# Mutating a minibinder against an Orientia GapR-like protein

The target was the GapR-like DNA-binding domain-containing protein from Orientia.

Target sequence: MSENVVSSNQLKQIIEKIERLEVEKANITEDIQAVYAEAKSYGLDTHTLKQVIKIKKMDKSKFKEQEELLETYLSALGIIKSC

Starting binder sequence: GEEEEEEEEDLEDAILLILMAMIVFVKNNDFSSDEDVEKGIYRFIELLRQHFEEASKKSGSEEAAEEFNEMLDKRGPNIVIFVIQLRKAQQQ

In silico complex, binder last:
């Protein structure tokens, strides 16, 4: 009885918190897009810049795995030394 | 449309791969200054052009080589700047 009322109110409060955070997330995304537009106005290549950000965010273990693979390929091509 | 989205994804994948390869290249060379890093990256870019051109000739896809060269010409200077900045950030 009172547990059902309290549980329903708690669910409503949780939903409202999530919705507020989703609005804030959307606003932050819009701000990020504005920063990319500013970078473009300076002559920076935003396609390249996006990939730089992607690299900086990459999980360290995943990045190391890709790094080791590329070391193998570049060494095989003679671009870097294997020894 | 759908075709434009695939071309943009291919471009972004190529840029990502090149950036990561350059980071590996710089890490595997003991460059002593930003000037030496810059020179090394430009040499690396030229090696990429040569290898891709050879591969494109063998496969008969010379249009792909022209697109790759155009991408490197357009984006190369930004790639150099970003790799140097990424290296500096990792040193702190």
């Amino acid at each position: 009885m009172s547990e059902n009322v309290v549980s329903s109110n708690q669910l409503k409060q949780i939903i409202e918190k999530i919705e507020r955070l989703e609005v804030e997330k959307a606003n932050i995304t819009e701000d990020i897009q504005a920063v990319y537009a500013e970078a473009k106005s300076y002559g920076l290549d935003t396609h390249t810049l996006k990939q730089v950000i992607k690299i900086k965010k990459m999980d360290k273990s995943k990045f190391k795995e890709q790094e080791e693979l590329l070391e193998t390929y570049l060494s095989a091509l003679g671009i870097i030394k294997s020894c | 449309g759908e075709e434009e989205e695939e071309e943009e994804e291919d471009l972004e994948d190529a840029i990502l791969l090149i950036l990561m390869a350059m980071i590996v290249f710089v890490k595997n060379n003991d460059f002593s200054s930003d000037e030496d890093v810059e020179k090394g990256i430009y040499r690396f870019i030229e090696l990429l052009r040569q290898h891709f051109e050879e591969a494109s000739k063998k496969s008969g896809s010379e249009e792909a080589a022209e697109e790759f060269n155009e991408m490197l010409d357009k984006r190369g200077p930004n790639i150099v700047i970003f790799v140097i900045q990424l290296r500096k950030a990792q040193q702190q």

All structures and outcomes here reflect how a predictive model saw the interface, and none was measured in a laboratory.

## 1. L16V, M20F, A21L

In the binder's first helix, L16 lay against target Q51, K54 and I55, M20 touched I55, M58, F63 and Q66, and A21 grazed L70 and L74. The mutant ranked far lower than the start, with no reliable binding mode. Shortening one hydrophobic side chain while enlarging two others may have spoiled the helix's fit.

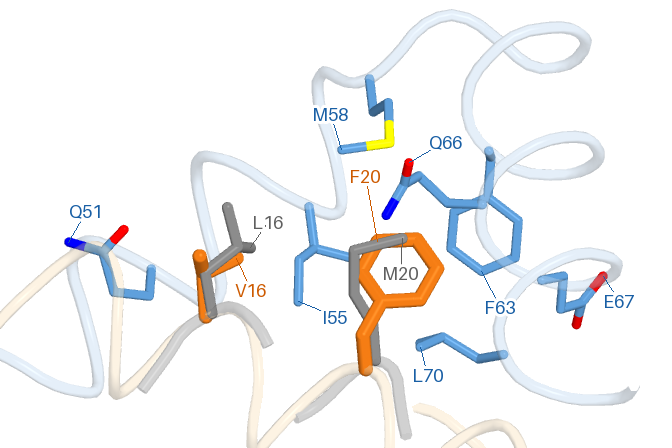
M20F and L16V near target Q51, I55 and F63, with old side chains gray, new ones orange and target residues blue. Each close-up shows one of several predicted models, with close polar atoms joined by dashes; the text follows the consensus of the predictions, so the two can differ.

## 2. E12Y, I79S, F82M

Binder E12 touched target Q51. In the third helix, I79 brushed target T48, and F82 met L44, T48, L49 and V52. The ranking was essentially unchanged, so the start remained the working design. Y12 added target H47 and K50, while M82 kept all of phenylalanine's partners, suggesting that a flexible hydrophobic chain could fill the same space.

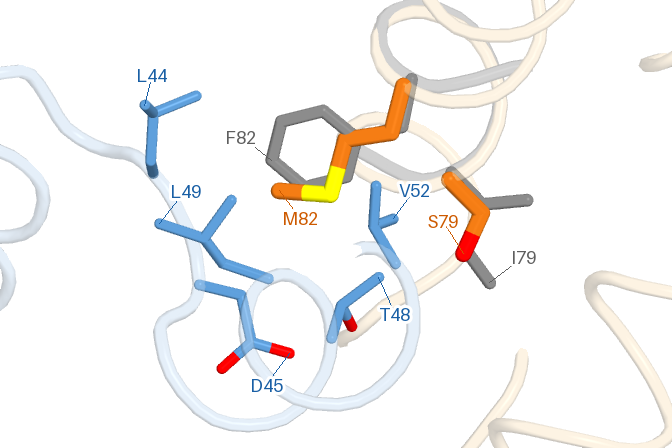
F82M and I79S beside target L44, T48, L49 and V52.

## 3. L17A, L19V, R75L

Binder L17 skimmed target L70, L19 rested on T48, Q51 and I55, and R75 touched H47 and formed a salt bridge with D45. The result was a large predicted loss, without a dependable model of the complex. Two shortened hydrophobic chains and a removed charge were all plausible causes.

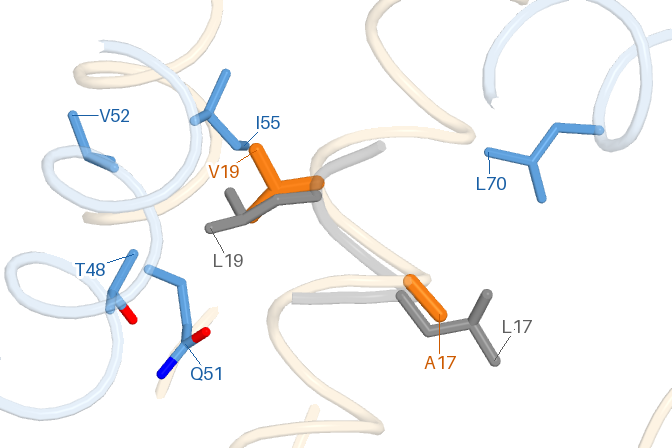
L19V and L17A with target T48, Q51, I55 and L70.

## 4. L19M, A21K, I23N

Binder L19 and I23 flanked target I55, with I23 also reaching F63, while A21 lay at the edge of L70 and L74. This mutant ranked far lower and could not be placed with confidence. Polar asparagine and charged lysine probably suited these nonpolar surroundings poorly, though L19M may also have contributed.

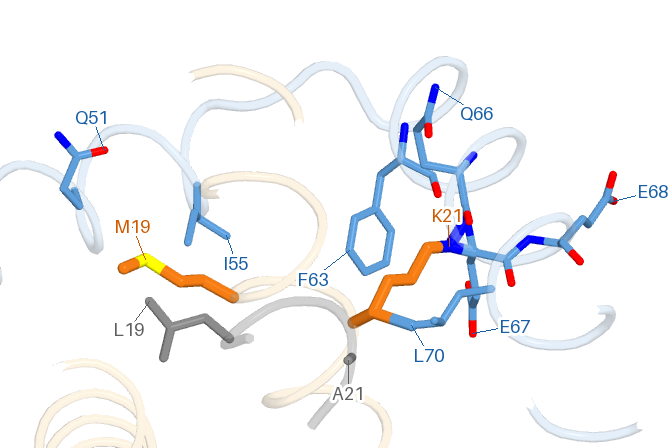
A21K and L19M near target Q51, I55, F63 and L70.

## 5. L16P, N28Y, F44V

Binder L16 contacted target Q51, K54 and I55, N28 hydrogen-bonded to E71 and touched I80, and F44, in the second helix, covered L74 and I79. The combination was expected to reduce affinity sharply, and no trustworthy complex emerged. Proline may have distorted the first helix, and valine offered much less hydrophobic surface than phenylalanine.

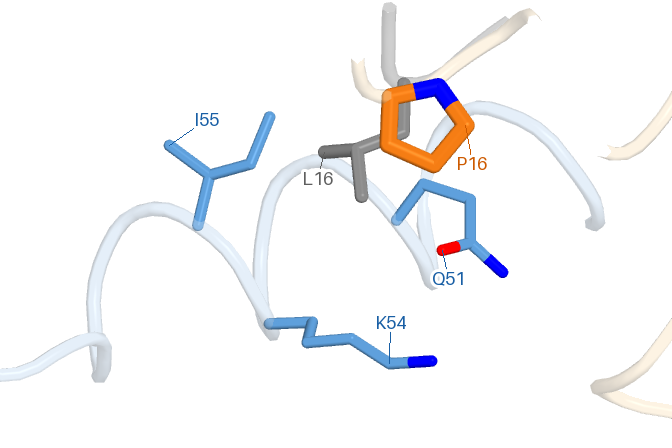
L16P opposite target Q51, K54 and I55.

## 6. L11K, I23L, F25V

Binder L11 grazed target H47, I23 met I55 and F63, and F25 touched I79. The mutant ranked level with the working design and was not retained. K11 had no persistent partner, L23 kept only target F63, and V25 shifted to I80. New contacts from binder L17 to target L70 and binder L86 to target I55 may have offset the losses.

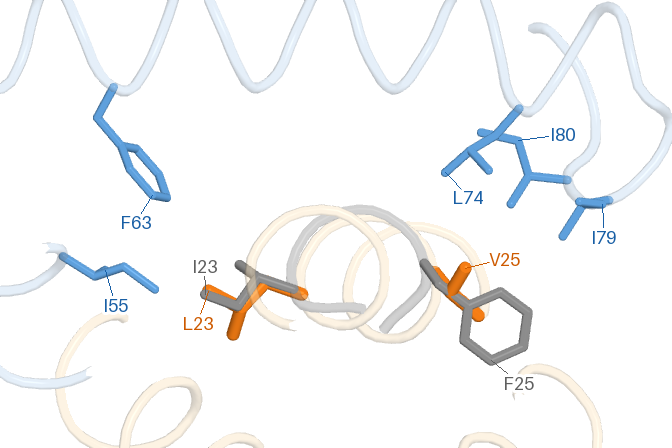
F25V and I23L near target I55, F63, I79 and I80.

## 7. L19E, I23M, N78R

Binder L19 and I23 shared target I55, while N78 lay against L44 and D45 and hydrogen-bonded to the D45 backbone. A large predicted loss followed, leaving the binder's position uncertain. Burying glutamate beside isoleucine was probably costly, and arginine may have been too long for the backbone bond.

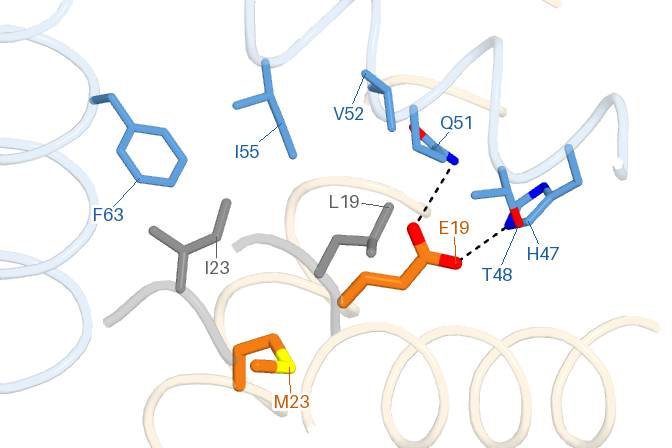
L19E and I23M facing target T48, Q51, I55 and F63.

## 8. L16F, F25Y, N78Q

Binder L16 touched target Q51, K54 and I55, F25 touched I79, and N78 bonded to the D45 backbone beside L44. The mutant ranked higher and became the working design.

All three new residues kept their predecessors' partners. F16 also reached target M58, Y25 added I80, and Q78 made a further backbone hydrogen bond to G43. Nearby, binder E12 traded target Q51 for a hydrogen bond to H47, M20 exchanged M58 for L70, and L19 lost T48. Longer side chains of similar chemistry probably improved the fit, although no single mutation could be credited.

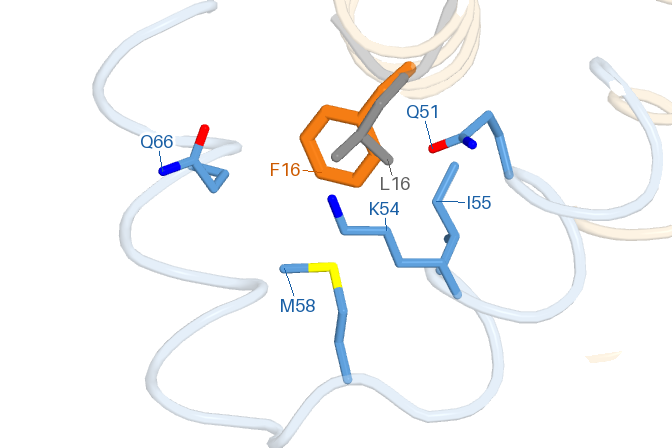
L16F among target Q51, K54, I55 and M58.

## 9. L19R, F44A, R75Q

Binder L19 contacted target Q51 and I55, F44 covered L74 and I79, and R75 paired with D45. The mutant ranked far below the working design and lacked a credible binding mode. It put charge at a hydrophobic position, removed an aromatic ring and gave up the salt bridge, any of which could have mattered.

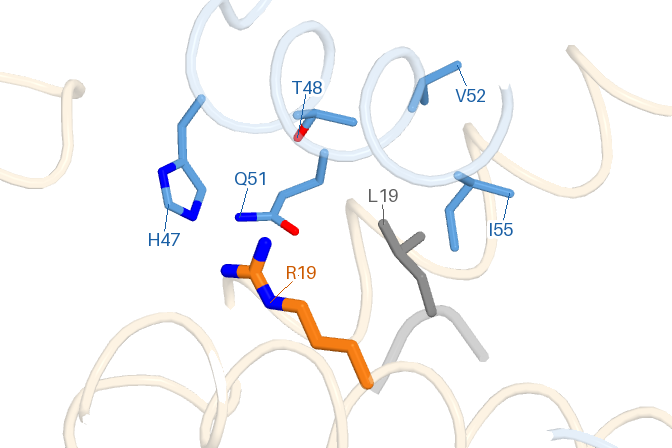
L19R near target Q51, V52 and I55.

## 10. S33T, L72V, R75K

Binder S33, in a loop, and L72, in the third helix, made no lasting contact with the target, whereas R75 formed the D45 salt bridge. No appreciable change in affinity was predicted, and the working design stood. T33 and V72 stayed off the interface. K75 preserved the bridge, suggesting that either positive side chain would serve.

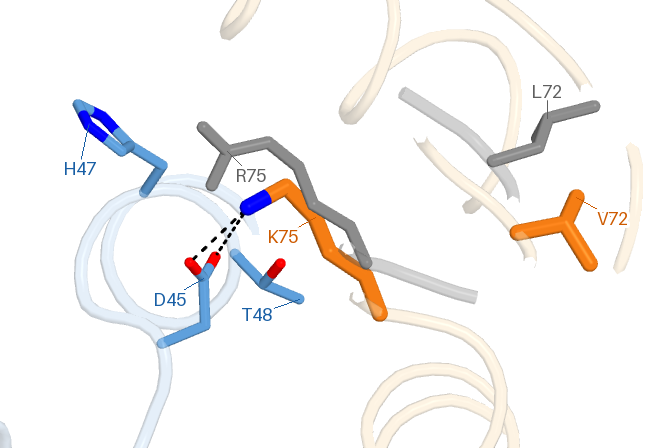
R75K and L72V with target D45, H47 and T48.

## 11. E12D, N28A, R75Y

Binder E12 hydrogen-bonded to target H47, N28 touched I80, and R75 paired with D45. This mutant was a predicted loss. D12 touched target Q51 but lacked the H47 bond, and A28 retained I80. Y75 lay against target D45 and H47 without a charge to offer, so the missing polar interactions were the likely cost.

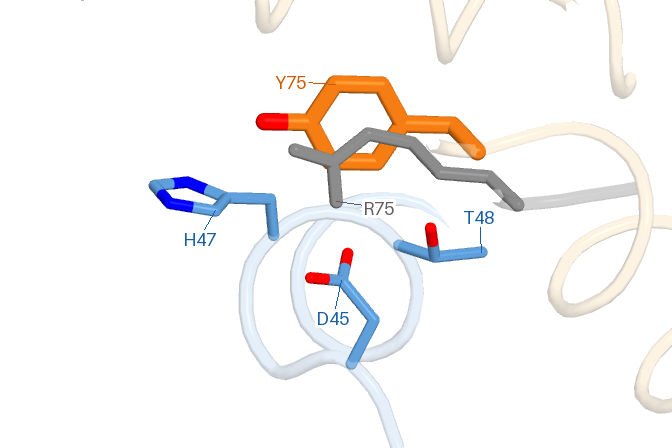
R75Y beside target D45 and H47.

## 12. E8P, V24T, F44Y

Binder E8 touched target H47, V24 met E67, E71 and L74, and F44 covered L74 and I79. The mutant ranked far lower. P8 lost its contact, but T24 and Y44 kept their partners, and T24 added target L70, so contacts alone explained little. Hydroxyl groups near target L74, or proline in the helix, may have been unfavorable.

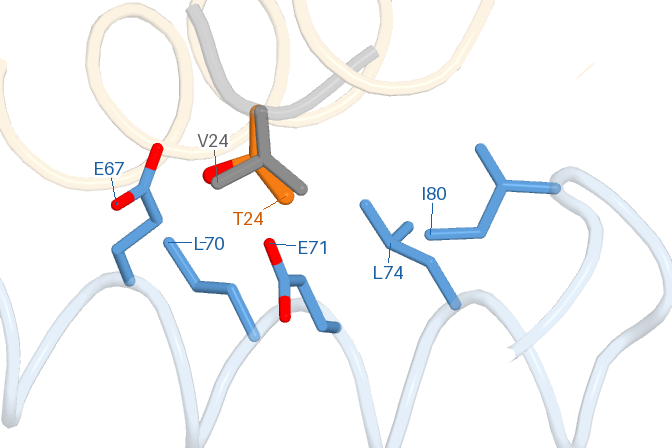
V24T near target E67, L70, E71 and L74.

## 13. L11W, L17F, Q78I

Binder L11 lay against target H47, L17 brushed L70, and Q78 bonded to the backbone of G43 and D45. These mutations were expected to reduce affinity greatly. W11 lost target H47, and F17 remained peripheral. I78 still touched target L44 and D45, but its side chain could not form hydrogen bonds, which probably contributed to the loss.

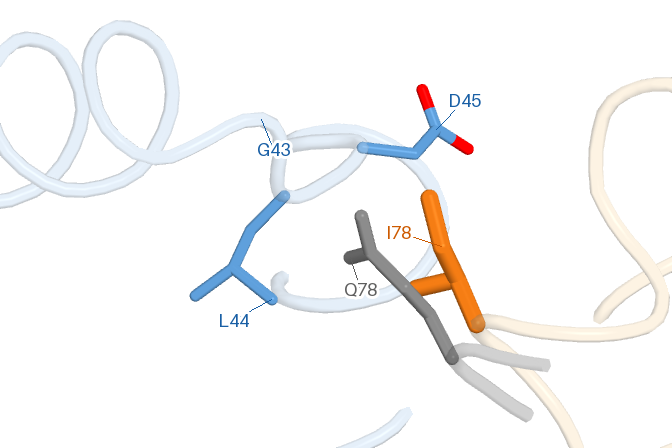
Q78I beside target G43, L44 and D45.

## 14. M20Y, L47M, F82H

Binder M20 contacted target I55, F63, Q66 and L70, L47 only grazed I79, and F82 sat against T48, L49 and V52. The outcome was a large predicted loss. Y20 gained backbone hydrogen bonds to target F63 and E67 but left I55, while M47 stayed marginal and H82 kept only V52. Binder V24, Y25 and N28 also lost hydrophobic partners. The new bonds apparently could not compensate for poorer nonpolar contact.

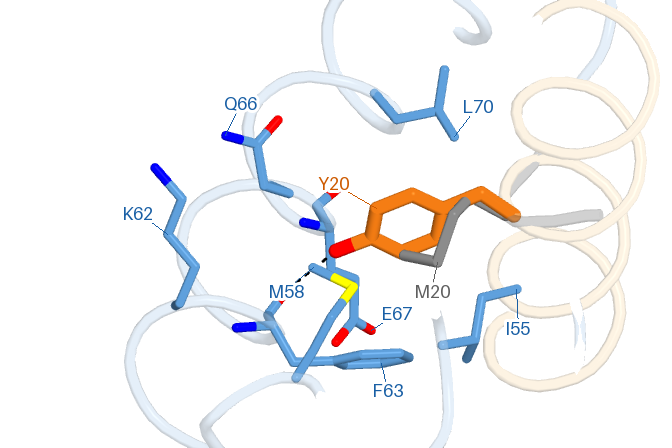
M20Y among target I55, M58, F63, Q66, E67 and L70.

## 15. N28A, I41L, L47K

Binder N28 touched target I80, I41 had no regular partner on the target, and L47 skimmed I79. The mutant was expected to enhance affinity and became the working design. A28 kept target I80, L41 stayed off the interface, K47 made firmer contact with I79, and binder L19 gained V52. Lysine's long hydrocarbon stem and alanine's preference for helices may have helped, but these small contact changes did not establish the cause.

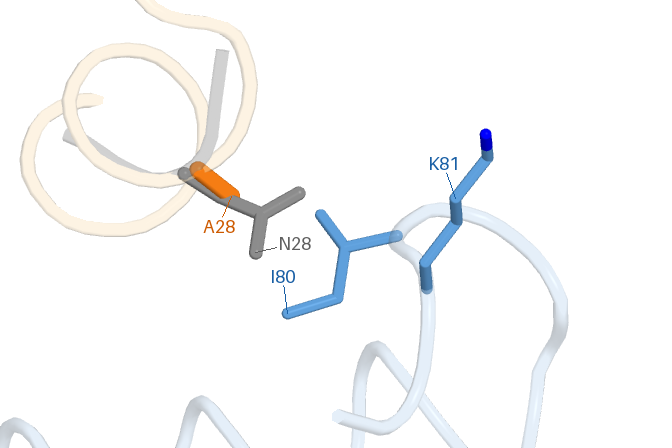
N28A near target I80 and K81.

## 16. E12D, V26I, R75K

Binder E12 hydrogen-bonded to target H47 and touched Q51, V26 lay outside the interface, and R75 paired with D45. The ranking hardly moved, and the mutant was not adopted. D12 lost the H47 bond, I26 made no stable contact, and K75 kept the salt bridge. With E12D tolerated here and N28A in mutant 15, R75Y became the likeliest cause of the loss in mutant 11.

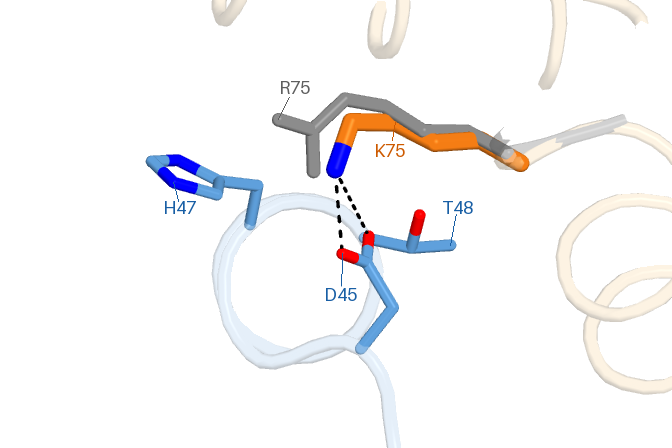
R75K near target D45, H47 and T48.

## The final design

Mutant 15 was the best design overall, carrying L16F, F25Y, N28A, I41L, L47K and N78Q. It ranked far higher than the start, with a confidently predicted interface.

Final binder sequence: GEEEEEEEEDLEDAIFLILMAMIVYVKANDFSSDEDVEKGLYRFIEKLRQHFEEASKKSGSEEAAEEFNEMLDKRGPQIVIFVIQLRKAQQQ

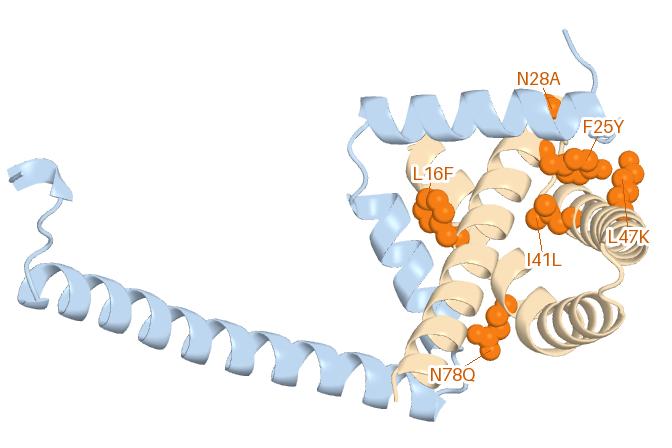
The final complex, with the target pale blue, the binder pale orange and side chains that differ from the start as orange spheres.

## What the predictions favored

The predictions favored a hydrophobic first-helix face, with binder I15, F16, L19, M20 and V24 spanning the target from T48 to L74. Binder F44, supported by Y25, A28, K47 and H51, covered target L74, L77, I79 and I80. On the third helix, binder F82 and L86 met the patch around target V52, and methionine appeared acceptable at position 82.

Polar interactions complemented this surface. The models favored arginine or lysine at binder position 75 opposite target D45, and glutamine at 78 to bond with the backbone of the neighboring target loop. Binder K27 paired with target E67, although it was never mutated, while the bond from binder E12 to target H47 appeared dispensable.

Every mutant that replaced binder L19, M20 or F44, introduced a helical proline or removed the positive charge at 75 ranked lower. So did those placing more polar residues at 23, 24 or 82. Because mutations always came in groups, these patterns marked changes to avoid without establishing the cost of any one.